Student: What are we starting from, and how does the binder sit?

The target is an Acinetobacter ToxN/AbiQ family toxin from a type III toxin-antitoxin system: MSKPLRFYTIKDDFINKMKSLDFKIQNNYGGTRPYVGVLMVINGLNYYAPLSSYKPKQDKINNITVFKLHEKGNPNNKLGVIHINNMFPVIEDQLIEITIDVTDKYGRLLQNQYEFILHYQEEIQAQALQLYNLVNKNKNSFIARLSCDFKLLESALYD

The starting binder is a 63-residue minibinder: DEEREKADFKQFKHLLKYHKQLQKEGVKLTKETVEIYLNSQFDDEKVNEKYLKEFKKELFGVN

Predicted structure:
Amino acid sequence: MSKPLRFYTIKDDFINKMKSLDFKIQNNYGGTRPYVGVLMVINGLNYYAPLSSYKPKQDKINNITVFKLHEKGNPNNKLGVIHINNMFPVIEDQLIEITIDVTDKYGRLLQNQYEFILHYQEEIQAQALQLYNLVNKNKNSFIARLSCDFKLLESALYD
Amino acid sequence: DEEREKADFKQFKHLLKYHKQLQKEGVKLTKETVEIYLNSQFDDEKVNEKYLKEFKKELFGVN
């Protein structure tokens, strides 16, 4: 059993550095975008993926690029997605763990997402590894074009 | 706010340039692939819808 998944924000300077290499990395909005990790470990590098709240257009996505979230025990209450295709490695000192505060509405959303993610942690981590392998197998594939350039980003961090 | 708007526009331009280059190289793009690309890029749903419409117009013409 791998370590439990947790929620983080990432420091802006790191995101800006990584976006200079791969513009498909999402805007960080001053360190406010939430991420989930550790999805997997590749040669000592830990992978994290951005988390989003529910948007109706997510219902049209039926492939490996996302992991859909709903309230545990209530699949009609959709909670958003993990954007697995936008995962990338992050150096641990660039992470700030999110403290979930259930006294406000956003914190209650995060808590509900967290409970689902813990229940499905192994499936989420398996999907991340599967996507990693698909992208590296054929960089011109549909999935690869939607995804971060994993090998490029890894090489920038090994140095 | 104003900084978010500038960041979103800059991101839109980069994504659009990338996808126009893919079309030039003969990659067939669909409305579904474009929606997947843009689904997570912009936090505000109205901003997301705005750029998705412009993206589709620029890549596919009138939808």

Tutor: The complexes here are computer models, so every binding outcome is a prediction rather than a measurement. The binder's first helix lays His14, Leu15 and Tyr18 against target Phe23. Its second brings Thr33, Ile36 and Tyr37 to the target helix bearing Phe142, Arg145 and Leu146, while its third reaches target Lys57. Each candidate is compared with the reference, the best design so far.

Student: What happens with Glu35Ile + Tyr37Pro?

Tutor: It is predicted to bind far worse, with no reliable placement on the target. Glu35 forms a salt bridge with target Lys60, and Tyr37 hydrogen-bonds to the backbone of target Arg145 and Leu146. Neither new side chain can do that, and proline may also distort the second helix.

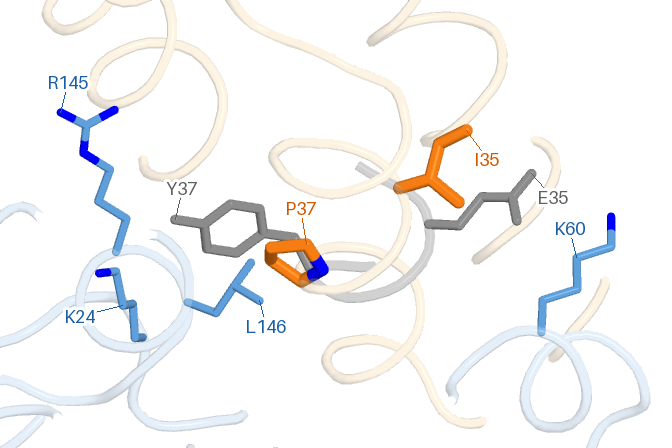
Glu35Ile + Tyr37Pro near target Lys24, Lys60, Arg145 and Leu146, with old side chains gray, new ones orange and target residues blue. Only one of the repeated predictions is pictured each time, with dashes for its possible hydrogen bonds; the discussion ignores those that don't recur across predictions.

Student: And Phe42Trp + Leu52Ala?

Tutor: This pair is also predicted to bind far worse, and its position is uncertain. Phe42, in a loop, only grazes target Tyr29 and Lys55, while Leu52 rests against target Lys57. The bigger ring might crowd the loop, or alanine might leave a gap.

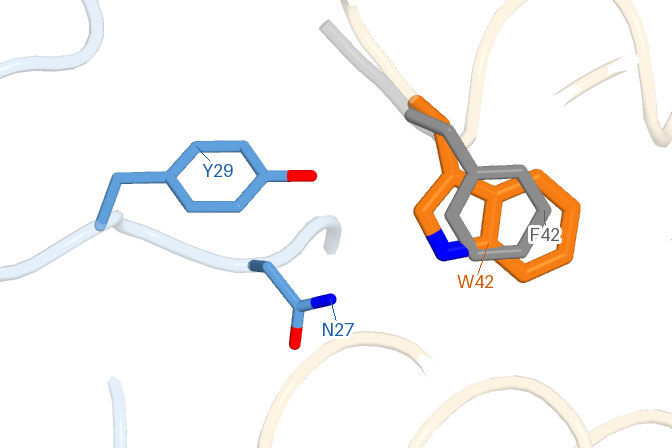
Phe42Trp beside target Asn27 and Tyr29.

Student: How about Arg4Ile + Ser40Phe?

Tutor: The candidate is predicted to bind worse, again without a dependable arrangement. Arg4 lies against target Tyr29, and Ser40 touches target His83 and hydrogen-bonds to Asn86. Phenylalanine may be too bulky for that polar spot, although either replacement could be responsible.

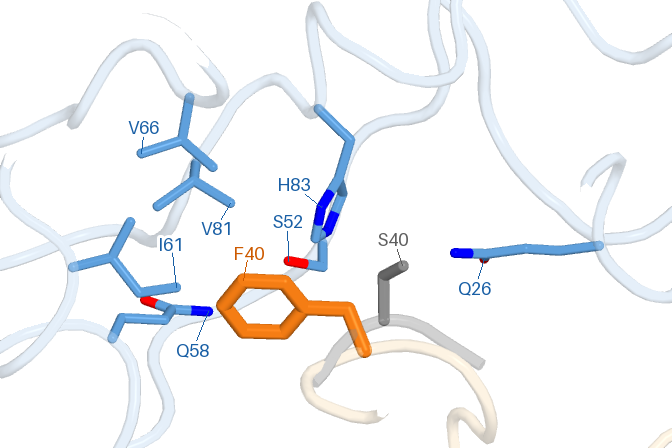
Ser40Phe among target Gln26, Ser52, Gln58, Ile61 and His83.

Student: What does Thr33Gln do?

Tutor: It is predicted to bind about the same. Both side chains lean on target Phe142 from the second helix, though binder Ile36 loses touch with target Leu146. The position seems to tolerate a longer polar residue, but the starting design remains the reference.

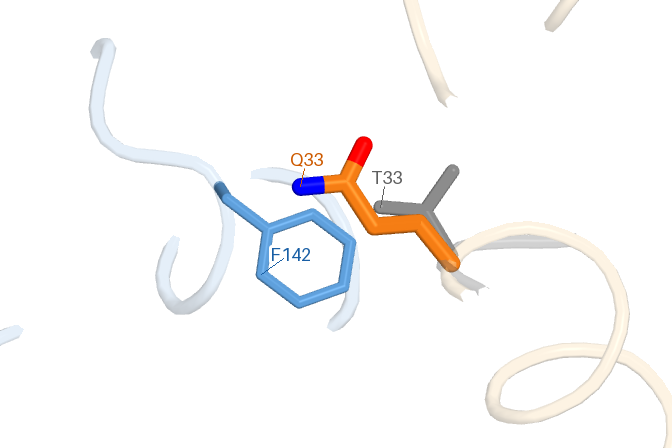
Thr33Gln next to target Phe142.

Student: And Phe42Ile by itself?

Tutor: Predicted binding is essentially unchanged, so it isn't kept. Isoleucine makes no lasting target contact, but the ring makes little to begin with. Binder Glu45 gains a contact with target Lys55, while Ser40 lets go of target His83 and Asn86. The ring appears dispensable.

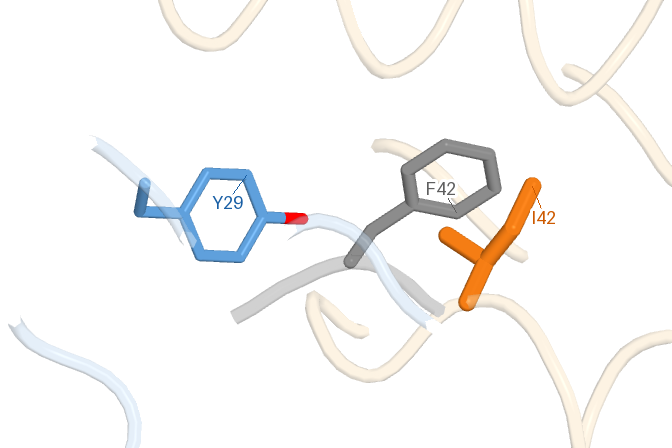
Phe42Ile near target Tyr29.

Student: What about Leu15Pro?

Tutor: That one is predicted to bind worse, and no clear binding mode emerges. Leu15 covers target Phe23 from within the first helix. Proline has less nonpolar reach and lacks the backbone hydrogen that helices use for bonding, so both packing and shape probably suffer.

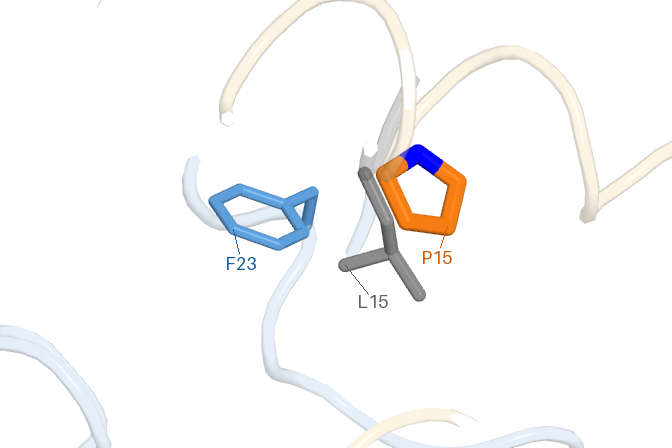
Leu15Pro beside target Phe23.

Student: How does Ala7Gly + Tyr37Leu fare?

Tutor: It is predicted to bind far worse, with no trustworthy placement. Ala7 hydrogen-bonds through its backbone to target Asn27. Glycine could too, but it tends to loosen helices. Leucine removes the ring that meets target Lys24 and Leu146. The two effects can't be separated.

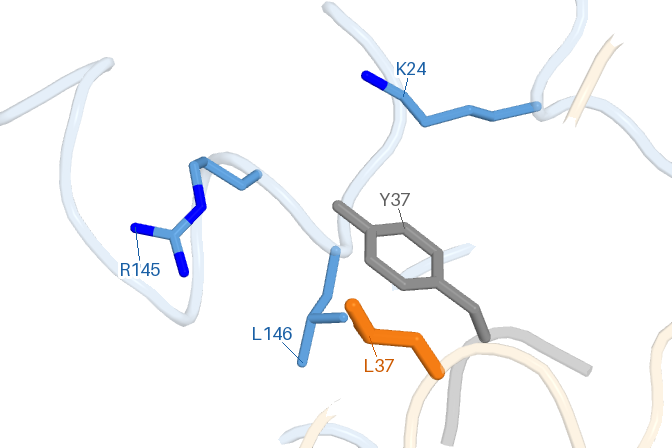
Tyr37Leu near target Lys24, Arg145 and Leu146, with the variant laid onto the earlier design's pose.

Student: What comes of Asn39Asp?

Tutor: It is predicted to bind better and becomes the reference. Asn39, in the second helix, just rests on target Ile61. Aspartate forms a salt bridge with target Lys55 and hydrogen-bonds to Gln58 and His83. Nearby, binder Asn48 also comes to touch target Lys55. The side chain is nearly the same size, so the likely advantage is a negative charge facing a lysine-rich stretch.

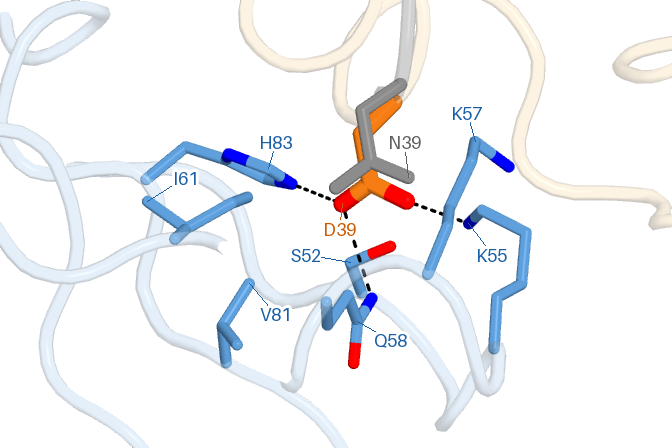
Asn39Asp among target Lys55, Lys57, Gln58, Ile61 and His83.

Student: With Asp39 in place, what about Thr33Gln + Asn48Asp?

Tutor: This candidate is predicted to bind better, and both replacements carry forward. Position 33 still leans on target Phe142. In the third helix, Asn48 merely touches target Lys55, whereas Asp48 forms salt bridges with both Lys55 and Lys57. Since Thr33Gln alone makes little difference in the starting design, the new charge is the likelier cause, though it is never tested alone.

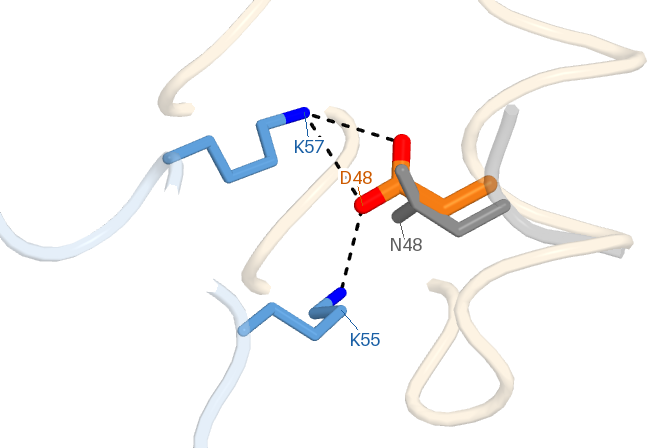
Asn48Asp with target Lys55 and Lys57.

Student: What is the effect of Tyr37Phe?

Tutor: It is predicted to bind better, making it the new reference. By this stage Tyr37 rests only on target Leu146, without its original hydrogen bonds. Phenylalanine contacts target Phe142, Arg145 and Leu146 together, and binder Gln41 gains a contact with target Lys24. Shedding an unpartnered hydroxyl plausibly lets the ring settle into this largely nonpolar patch.

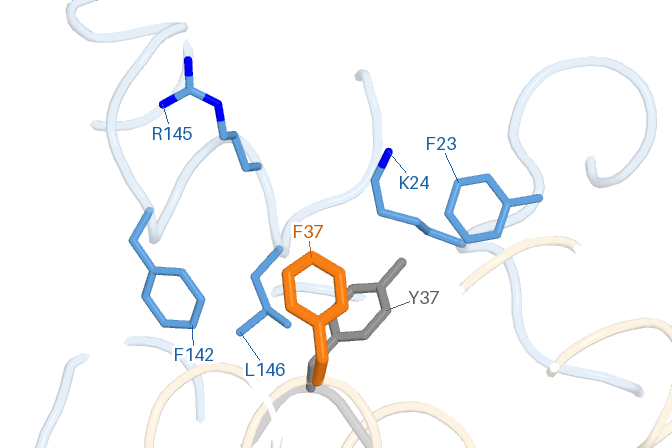
Tyr37Phe among target Phe23, Lys24, Phe142, Arg145 and Leu146.

Student: And Leu15Lys?

Tutor: The design is predicted to bind far worse, and its placement becomes unreliable. Lysine puts a charge where leucine covers target Phe23. Unlike proline, it suits helices, so the two results together suggest that leucine's nonpolar packing matters here.

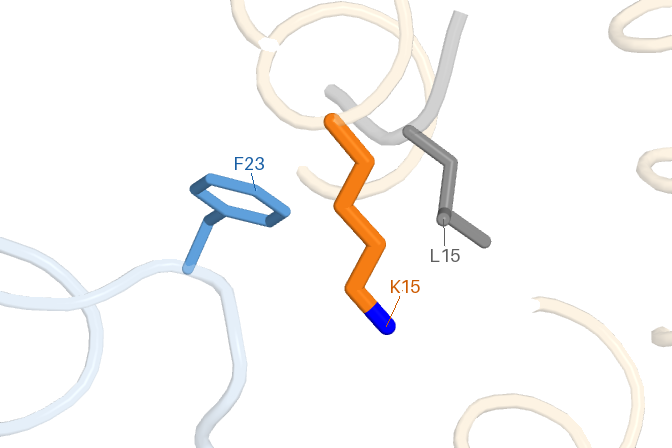
Leu15Lys beside target Phe23.

Student: What about Leu22Arg?

Tutor: It too is predicted to bind far worse. Leu22, late in the first helix, lies against target Arg145, but arginine keeps no stable target contact. Binder Phe37 also comes away from target Phe142, Arg145 and Leu146. Repulsion between the two arginines may open up this side of the interface.

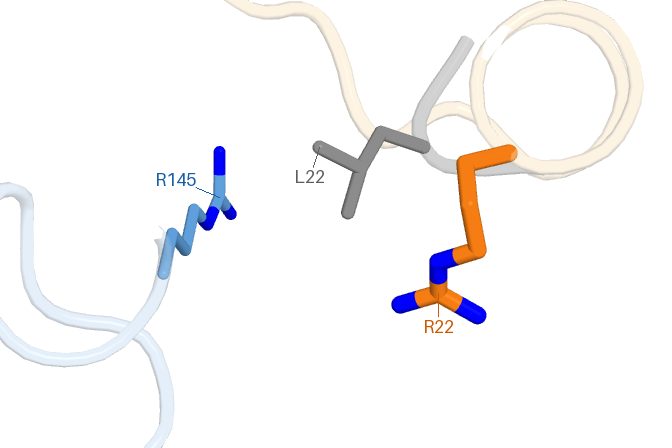
Leu22Arg near target Arg145.

Student: How does His14Lys + Glu35Asp turn out?

Tutor: Together they are predicted to bind worse. Lys14 still touches target Phe23, and Asp35 retains the backbone hydrogen bond that Glu35 now makes with target Lys57. The losses lie elsewhere: binder Leu22 and Phe37 both leave target Arg145, and Phe37 leaves Phe142. The local contacts don't explain why.

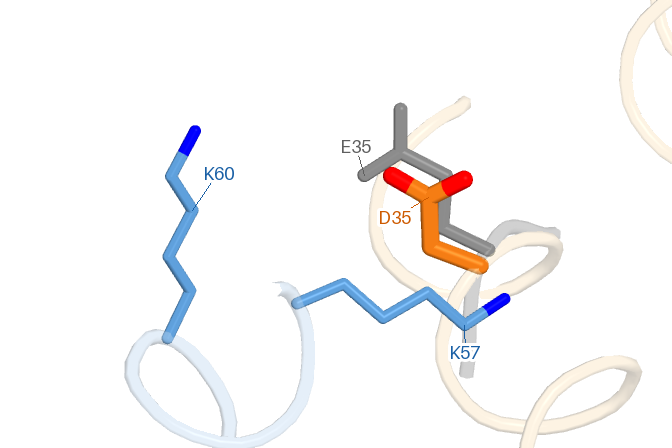
Glu35Asp near target Lys57 and Lys60.

Student: And Glu35Asp + Glu45Ala?

Tutor: That combination is predicted to bind far worse. The bond to target Lys57 survives, and Ala45, in the third helix, still touches target Lys55, but binder Phe37 loses target Phe142 and Arg145. Removing an acid beside the lysines may weaken the attraction, although Asp35 could contribute too.

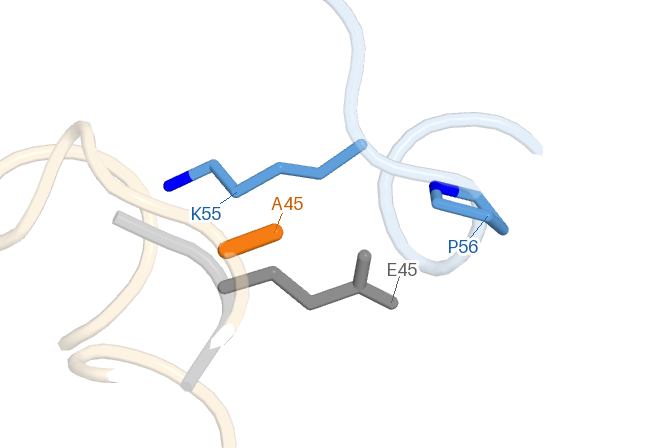
Glu45Ala beside target Lys55 and Pro56.

Student: What does Ser40Asn give?

Tutor: It is predicted to bind far worse. Ser40 has a backbone hydrogen bond with target Gln26, while asparagine bonds to Gln26 and Arg33 and touches Ser52 and His83. Yet binder Ile36 and Phe37 both lose target Phe142, and Glu35 loses its bond to target Lys57. The larger residue may gain local contacts by displacing the second helix.

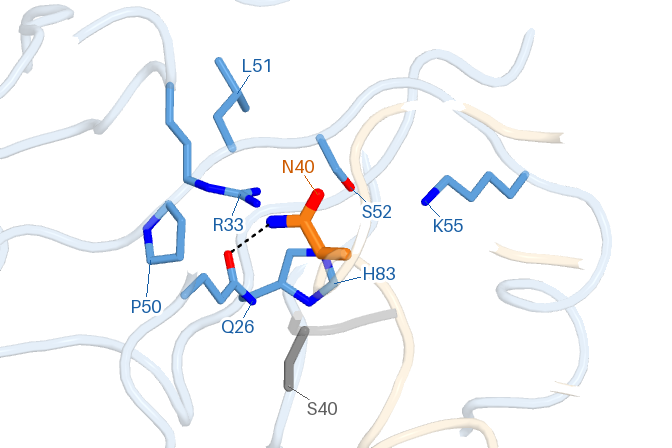
Ser40Asn among target Gln26, Arg33, Ser52 and His83, with the old binder laid onto the new pose.

Student: What about Tyr18His?

Tutor: This replacement is predicted to bind worse. In the reference, Tyr18 rests on target Phe23 and hydrogen-bonds to the backbone of target Arg145. Histidine keeps only the Phe23 contact, and binder Leu22 slips off target Arg145. The shorter side chain probably cannot span the two patches.

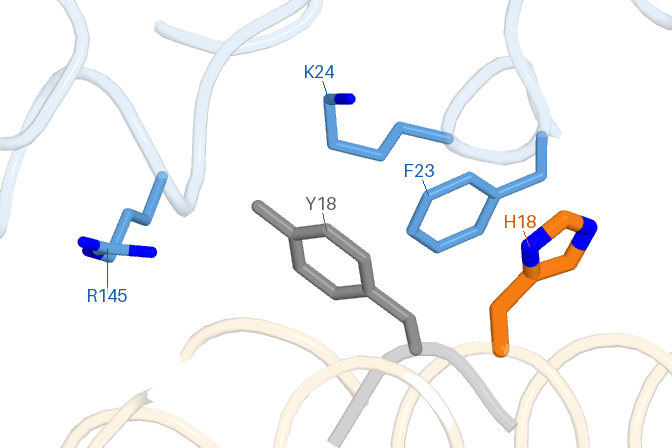
Tyr18His near target Phe23, Lys24 and Arg145.

Student: And Ala7Leu?

Tutor: The result is predicted to bind far worse. The backbone bond to target Asn27 persists, but farther away binder Phe37 loses target Phe142 and Arg145, and Gln41 loses target Lys24. Extra bulk might tilt the binder, though the contacts at position 7 show no cause.

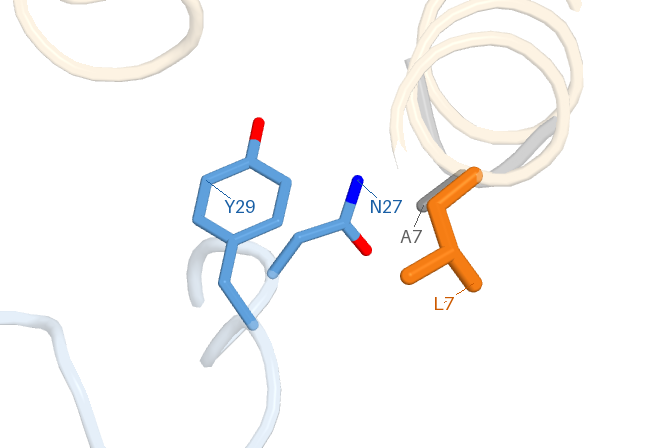
Ala7Leu beside target Asn27 and Tyr29.

Student: How about His14Lys + Ser40Asn?

Tutor: It is predicted to bind far worse, as Ser40Asn is alone. Lys14 stays against target Phe23, and Asn40 again reaches target Arg33, Ser52 and His83. Once more binder Ile36 loses target Phe142 and Glu35 loses its Lys57 bond. Asparagine could account for the result, leaving lysine's share unclear.

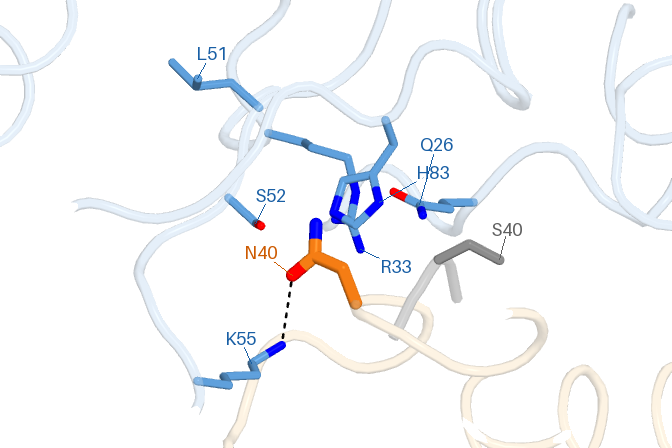
Ser40Asn near target Gln26, Arg33, Ser52 and His83, with the old binder laid onto the new pose.

Student: What happens with Asp39Glu + Leu52Ile?

Tutor: These are predicted to bind far worse. Glu39 keeps aspartate's salt bridge to target Lys55 and hydrogen bond to Gln58, and Ile52 rests on target Lys57, which Leu52 now only brushes. However, binder Ile36 and Phe37 both leave target Phe142. The longer acid may shift the second helix, or the branched isoleucine may disturb the third.

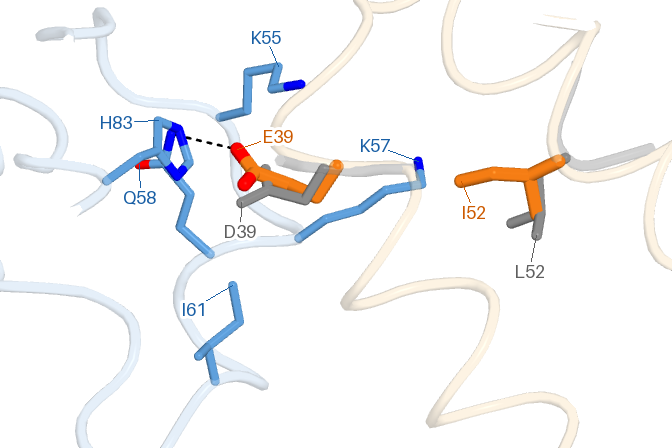
Asp39Glu + Leu52Ile near target Lys55, Lys57, Gln58, Ile61 and His83.

Student: Which design comes out best overall?

Tutor: The one carrying Thr33Gln + Tyr37Phe + Asn39Asp + Asn48Asp. It is predicted to bind far better than the starting design, and its modeled interface is a confident one.

Its sequence is: DEEREKADFKQFKHLLKYHKQLQKEGVKLTKEQVEIFLDSQFDDEKVDEKYLKEFKKELFGVN

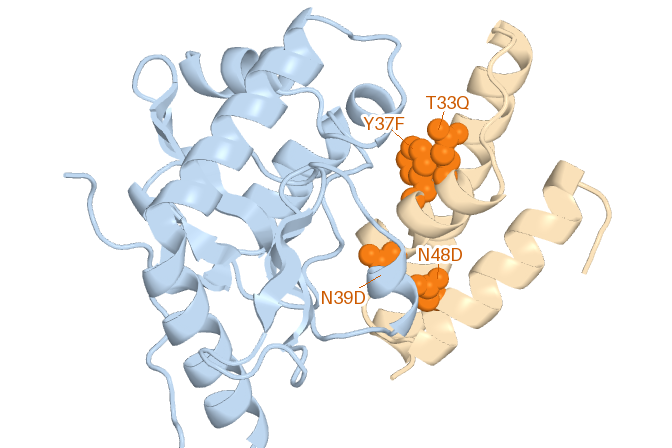
The whole final complex, with the target pale blue, the binder pale orange and side chains that differ from the start as orange spheres.

Student: So what does this target want from a binder?

Tutor: The predictions favor acids facing target Lys55 and Lys57: aspartate at binder position 39, and probably aspartate at 48 and glutamate at 45. They also favor nonpolar cover for two patches. Binder Leu15 and Tyr18 sit on target Phe23, while Leu22, Ile36 and Phe37 cover target Phe142, Arg145 and Leu146. Tyr18 links the patches with its hydroxyl, whereas position 37 does better without one.

Binder positions 7 and 40 seem best kept small, as alanine and serine. Position 33 accepts threonine or glutamine, and 42 need not be aromatic, at least in the starting design.

The predictions disfavor proline within the contacting helices and positive charge at binder positions 15 and 22. Be wary, too, of replacements that add local contacts while loosening the packing on target Phe142, a loss that recurs among candidates predicted to bind worse.